# A minibinder against a sigma-70 region 2 domain protein

The starting design was a 71-residue minibinder whose two helices lay against an RNA polymerase sigma-70 region 2 domain-containing protein from Planctomycetaceae.

Target: MNDVIVNNEFFQQLLRHQGQLHAYVLSLVGNTSDARDVLQDINQCLLEKQNSFTQGTNFLAWSRKVAFYKIQSYWRDQSRSRVLFDDDLLNSMSETINSMPDIYNEQIEAMRSCLTQLPEDKRTLMQQRYGQFLPLKSIADYWGKSEKAISVMLLRIRLRLQDCIQKTIAARTRF

Starting binder: SSRKERAIKLFKFINEAGKKLKSKAYKKVEKYAKEEGLSPKEVKELRKEARKILKNFVKFLKDQVLYALIL

Co-folded model of the target and the binder:
């Protein structure tokens, strides 16, 4: 009975934090392909260790500790680089991430909420530029517009998103 | 503070952290080079590798700030 309840809430926590875990892993691994593989290993490990997570505590802090051990293992398997990216340097890099405010957490959640408020065409444009990393020329061709026009459109969307994100975070801070 | 002012502060923090990490990595290269008797060319290549990885780390942190402000 209790195992089923913990597993369901655990899945929701894991899904909710995937973007933050991916960002943490990618920052410490530095290679997109390897980071994806390491994240897969981390997710498997988190699922295997779900009964070790104390409900009601900080999921991100707990999952980052698990992730950190997997990242250490990744670097130990690297040939020459394991000499440089030993536990000491990796700890310093992780401390840098942890010394940044919880902005990553709040900003990602606010950003996702604000993105759902964009009209679909503006969401598509943002995905082309920042999700697919398409060059401005390719985006301009797709929309039948000049590159300068696309740049102006992107700037206006970014400013709208930045304002929305700031307001969303400010509203949460009042609590 | 404004969202722009907050992003500038984070970029400054990330840049300074990157400089400290680079200094630490270079000290590890120097220690390893002395212990293993590495040539100047081998030391140069290790520093280049460290610089590349830490540059990617710094870039990724800055991209996270940008994604939080843009996407």
């Amino acid at each position: 009975m209790n195992d089923v309840i913990v597993n369901n809430e655990f899945f929701q926590q894991l899904l909710r934090h995937q973007g933050q875990l991916h960002a943490y892993v990618l920052s410490l691994v530095g290679n997109t392909s390897d980071a994806r593989d390491v994240l897969q290993d981390i997710n498997q490990c988190l699922l295997e260790k779900q009964n070790s997570f104390t409900q009601g505590t900080n999921f991100l802090a707990w999952s980052r500790k698990v992730a950190f051990y997997k990242i250490q293992s990744y670097w130990r398997d690297q040939s020459r680089s394991r000499v440089l990216f030993d536990d000491d340097l990796l700890n310093s890099m992780s401390e840098t991430i942890n010394s940044m405010p919880d902005i990553y957490n709040e900003q990602i959640e606010a950003m996702r909420s604000c993105l759902t408020q964009l009209p679909e065409d503006k969401r598509t444009l943002m995905q082309q530029r920042y999700g697919q990393f398409l060059p401005l020329k390719s985006i301009a061709d797709y929309w039948g517009k000049s590159e300068k026009a696309i740049s102006v459109m992107l700037l206006r969307i970014r400013l709208r998103l930045q304002d929305c994100i700031q307001k969303t975070i400010a509203a949460r801070t009042r609590f | 503070s404004s969202r722009k002012e907050r992003a500038i502060k984070l970029f400054k923090f990330i840049n300074e952290a990157g400089k400290k990490l680079k200094s630490k990595a270079y000290k590890k290269v120097e220690k390893y080079a002395k212990e293993e008797g590495l040539s100047p060319k081998e030391v140069k290549e290790l520093r280049k590798e460290a610089r590349k990885i830490l540059k990617n780390f710094v870039k990724f942190l800055k991209d996270q700030v940008l994604y939080a402000l843009i996407l």

The first helix ran along the target from Pro101 to Val83. The second reached from the target's Arg80, past Met93 and Ser27, to Tyr130 and Arg158. All structures and binding effects described here were computed, not measured.

## The helix ends

V29F enlarged a binder valine that rested on the target's Leu84. Per the model, it probably lowered affinity. Phe29 still touched only Leu84, so the added bulk found no new partner.

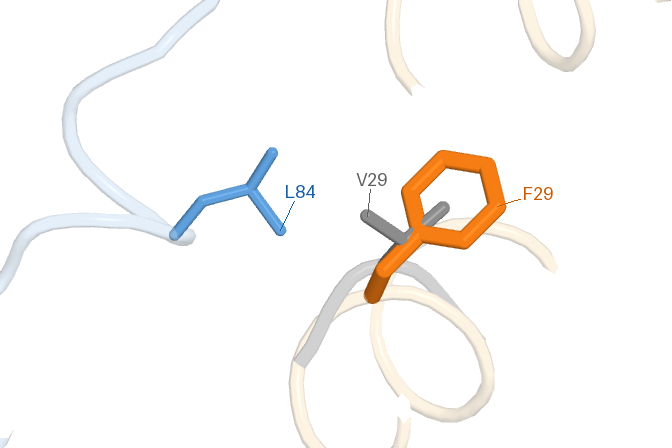
V29F beside target Leu84, with the old side chain gray, the new one orange and target residues blue. Each close-up shows one of several predicted models, with close polar atoms joined by dashes; the discussion ignores those that don't recur across predictions.

I70D replaced an isoleucine packed against the target's Met126, Tyr130 and Arg158. This variant was predicted to bind about as strongly as the running best, still the starting design. The pose shifted, Asp70 hydrogen-bonded to target Gln162, and binder Arg6 paired with target Glu106, perhaps offsetting the lost packing.

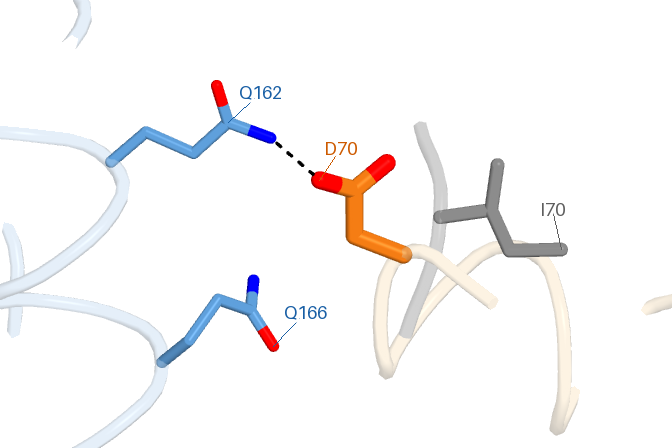
I70D with target Gln162 and Gln166.

S2A and E42L changed a serine without steady target contact and a glutamate that grazed the target's Arg80. Relative to the running best, predicted binding was essentially unchanged. Ala2 stayed uninvolved and Leu42 remained marginal.

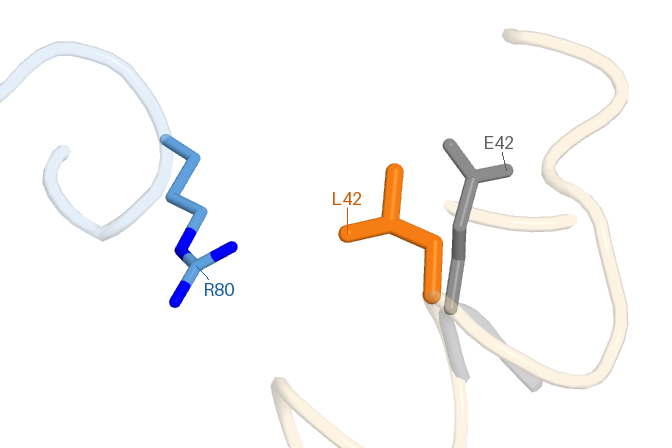
E42L with target Arg80.

## The central face and its borders

F57V shrank a phenylalanine that lay against the target's Ser27, Met93, Thr96 and Ile97. The computed verdict was reduced binding. Val57 reached only Met93 and Ile97, suggesting that this broad patch needed a large side chain.

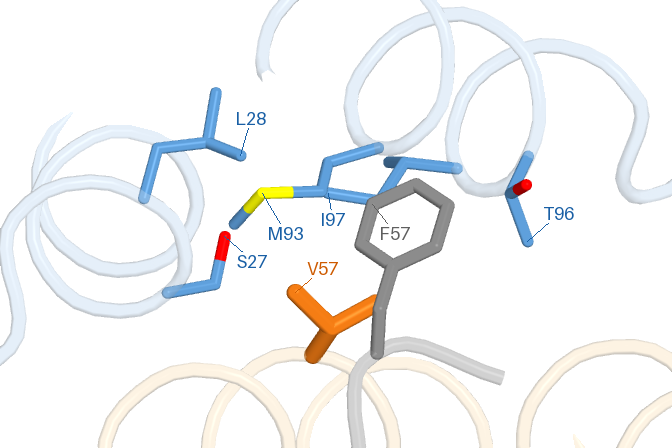
F57V among target Ser27, Leu28, Met93, Thr96 and Ile97.

A68F replaced an alanine with no lasting target contact. So edited, the binder was expected to bind about as strongly. Phe68 found no steady partner either.

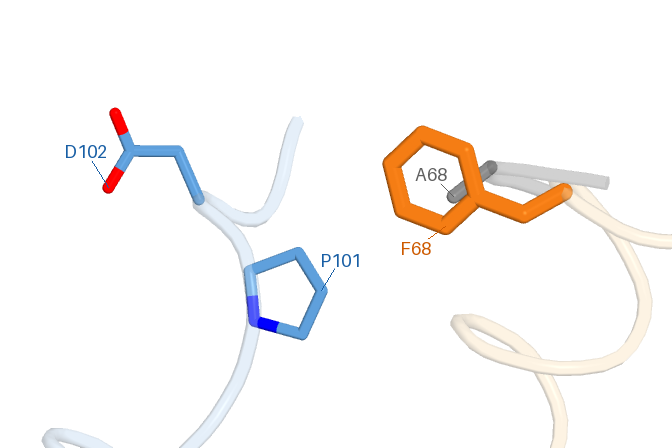
A68F with target Pro101 and Asp102.

K28E and E42Q altered a lysine that formed salt bridges with the target's Asp86 and Asp88, and the glutamate near its Arg80. Per the model, the pair probably lowered affinity sharply. No reliable pose emerged, so new contacts could not be assigned.

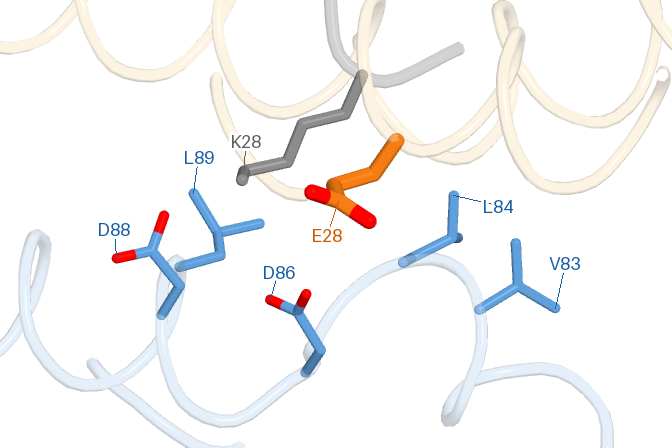
K28E with target Val83, Leu84, Asp86, Asp88 and Leu89.

K28E was then made alone, removing the same bridging lysine. This variant was predicted to bind far less strongly, and again its placement was uncertain. The charge reversal therefore sufficed for the predicted loss, presumably by turning attraction to the two aspartates into repulsion.

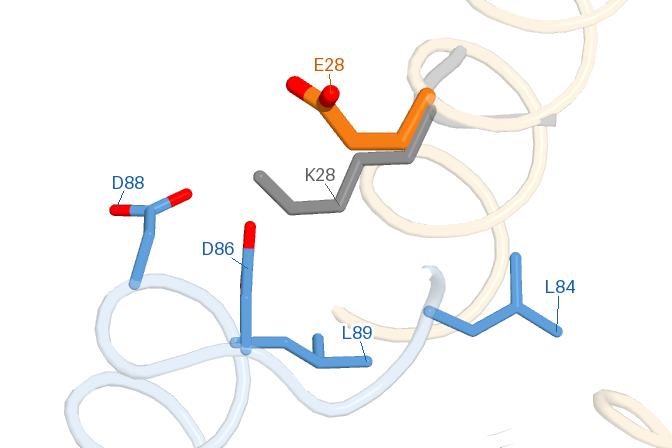
K28E laid onto the earlier pose, with target Leu84, Asp86, Asp88 and Leu89.

A25S and L54F changed an alanine that brushed the target's Leu84 and Leu89, and a leucine packed on its Met93. Against the running best, modelled binding deteriorated. Ser25 remained marginal, while Phe54 added contacts with target Phe85 and Leu89. However, binder Lys28 lost its bridge to Asp88 and binder Lys24 its hydrogen bond to Ser92. The ring may have displaced the first helix, though neither substitution was tested alone.

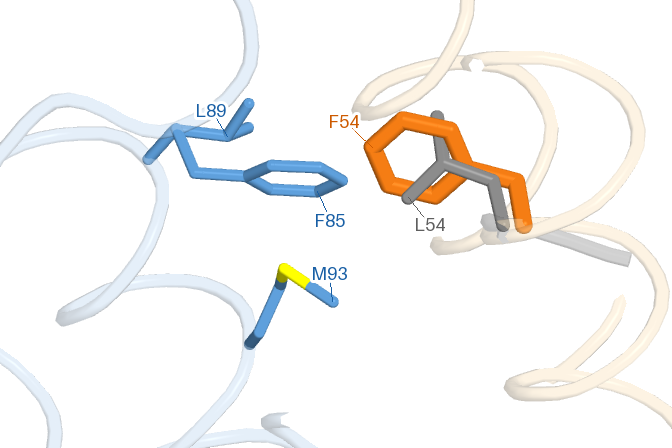
L54F with target Phe85, Leu89 and Met93.

## Along the second helix

N56R and Y67W replaced an asparagine that skimmed the target's Gly30 and a tyrosine on its Met111. The predicted verdict was roughly unchanged binding. Arg56 hydrogen-bonded to the Gly30 backbone and Trp67 added target Ile108, while binder Phe60 lost target Leu26. Gains and losses may have cancelled.

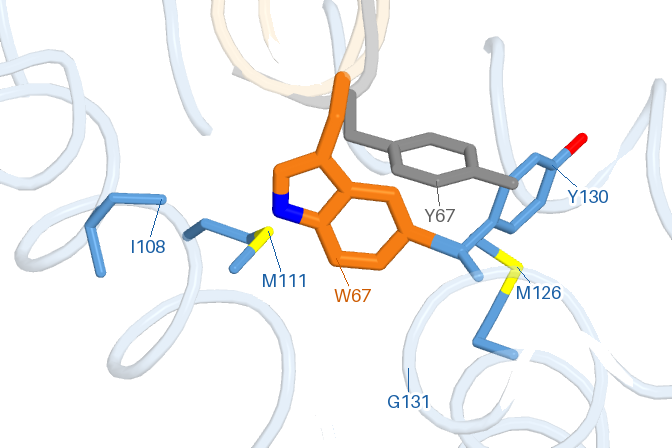
Y67W with target Ile108, Met111, Met126, Tyr130 and Gly131.

I53V trimmed an isoleucine packed against the target's Trp75 and Phe85. With this substitution, the binder was expected to bind more strongly, and it became the running best. Val53 kept both aromatic partners, and binder Leu46 gained contact with target Leu84. The smaller side chain may have let the helix settle more snugly.

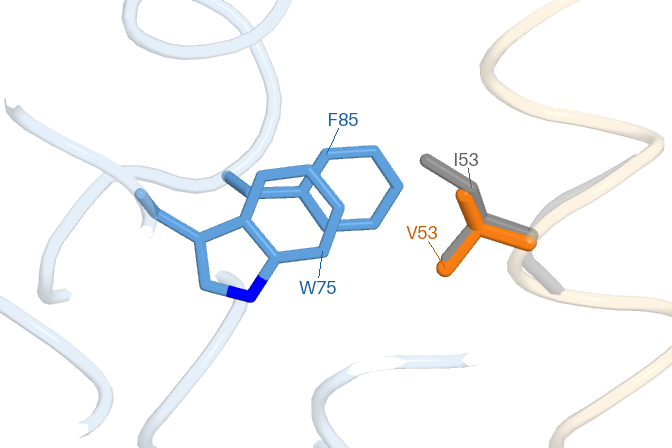
I53V with target Trp75 and Phe85.

F60Y added a hydroxyl to a ring that now touched the target's Ala23, Leu26, Ser27 and Arg112. Per the model, it probably boosted affinity, and it was carried forward. Tyr60 lay on Leu26, Ser27 and Gly30. Binder Asn56 gained a hydrogen bond to the Gly30 backbone, and binder Tyr67 reached target Arg112 and Leu115, although binder Asp63 lost its bridge to Arg112. The benefit may have come from this resettling, since the hydroxyl showed no hydrogen bond to the target.

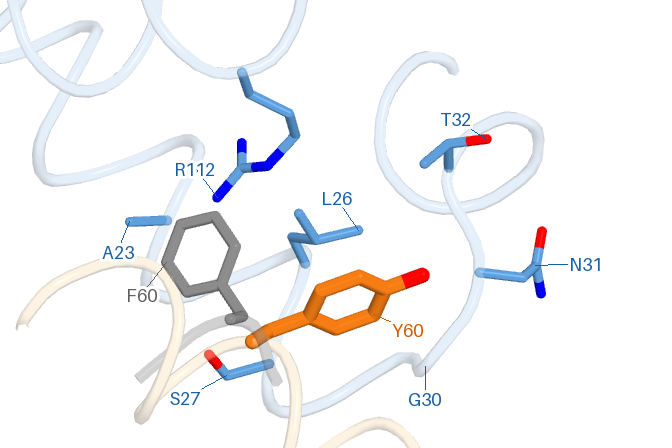
F60Y among target Ala23, Leu26, Ser27, Gly30, Asn31, Thr32 and Arg112.

## The Phe133 patch and the helix flanks

K4E and L66E replaced a lysine resting on the target's Phe133 and a leucine on its Tyr130. This variant was predicted to bind more strongly, and both substitutions joined the running best. Glu4 kept Phe133 and formed a salt bridge with target Arg129, while Glu66 packed on Tyr130 and Gly131. Binder Asp63 regained its bridge to Arg112. Added negative charge plausibly suited these arginines, but the credit could not be divided between the substitutions.

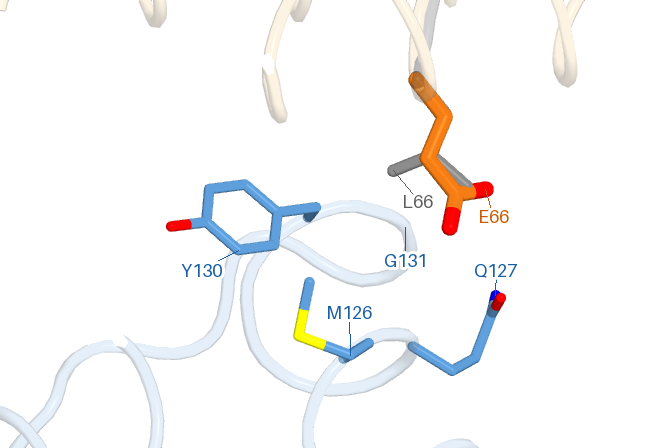
L66E with target Met126, Gln127, Tyr130 and Gly131.

L54Y replaced the leucine on the target's Met93. Relative to the running best, predicted binding deteriorated greatly. Tyr54 held no steady contact, and the first helix lost packing on target Ser92, Thr96 and Met100. As with phenylalanine earlier, a ring here seemed to unseat that helix.

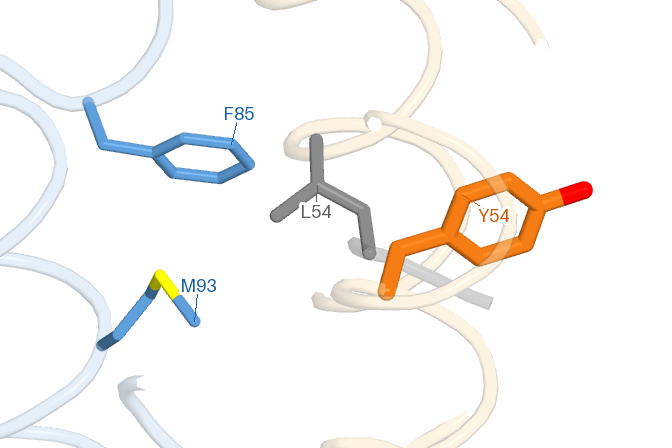
L54Y with target Phe85 and Met93.

I8L exchanged an isoleucine on the target's Phe133 for its isomer. The modelled verdict was reduced binding. Leu8 still touched Phe133, but binder contacts with target Gly30, Thr96 and Ile97 disappeared. The local contacts did not explain why.

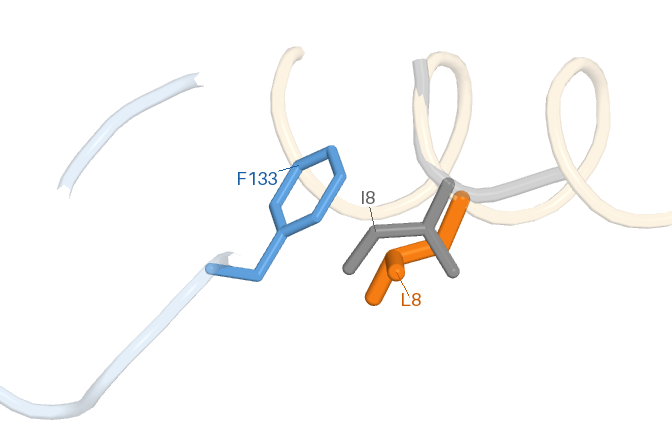
I8L with target Phe133.

E49L and L69Y changed a glutamate that by now only grazed the target's Ser81 and a leucine packed on its Tyr130 and Phe133. With both, the binder was expected to bind far less strongly. Leu49 packed on target Trp75, Ser81 and Phe85, but Tyr69 had no steady partner. Binder Ala7 and Ile8 also left Phe133, and Glu4 lost its bridge to Arg129. Disruption of this patch was a plausible cause, although neither substitution was isolated.

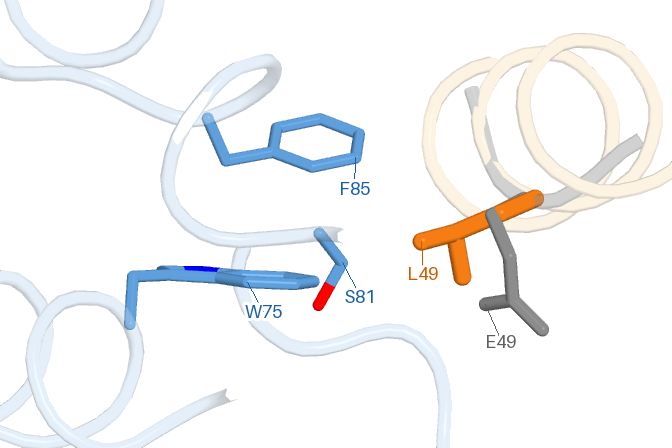
E49L with target Trp75, Ser81 and Phe85.

## The whole interface

The best design carried K4E, I53V, F60Y and L66E. It was predicted to bind far better than the starting design, with a confidently modelled interface.

Final binder: SSREERAIKLFKFINEAGKKLKSKAYKKVEKYAKEEGLSPKEVKELRKEARKVLKNFVKYLKDQVEYALIL

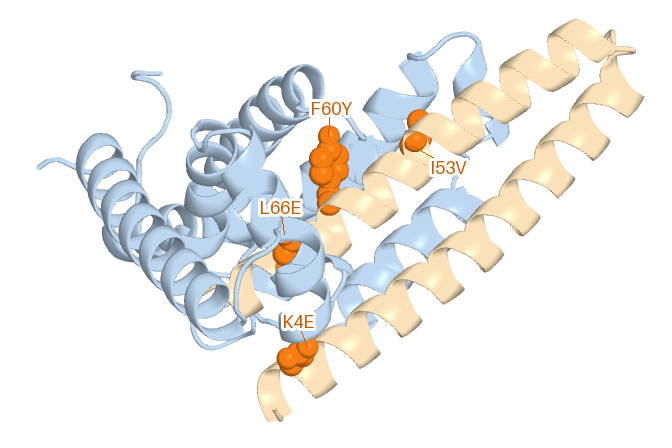
The final complex, with the target pale blue, the binder pale orange and side chains that differ from the start as orange spheres.

The predictions favored a nonpolar center with closely matched side chains: a large ring at binder position 57 over the target's Met93, Thr96 and Ile97, leucine at 54, valine at 53 against Trp75 and Phe85, and tyrosine at 60 over Leu26 and Ser27. Around it, they favored Lys28 facing the target's Asp86 and Asp88, glutamates at 4 and 66 taken together, and Ile8 and Leu69 against the target's Phe133.

They disfavored negative charge at binder position 28, shrinking Phe57, and aromatic rings at 29 or 54. Bulk that reached nothing, as at 68, brought no predicted gain, and new local contacts were of little use when packing elsewhere came apart.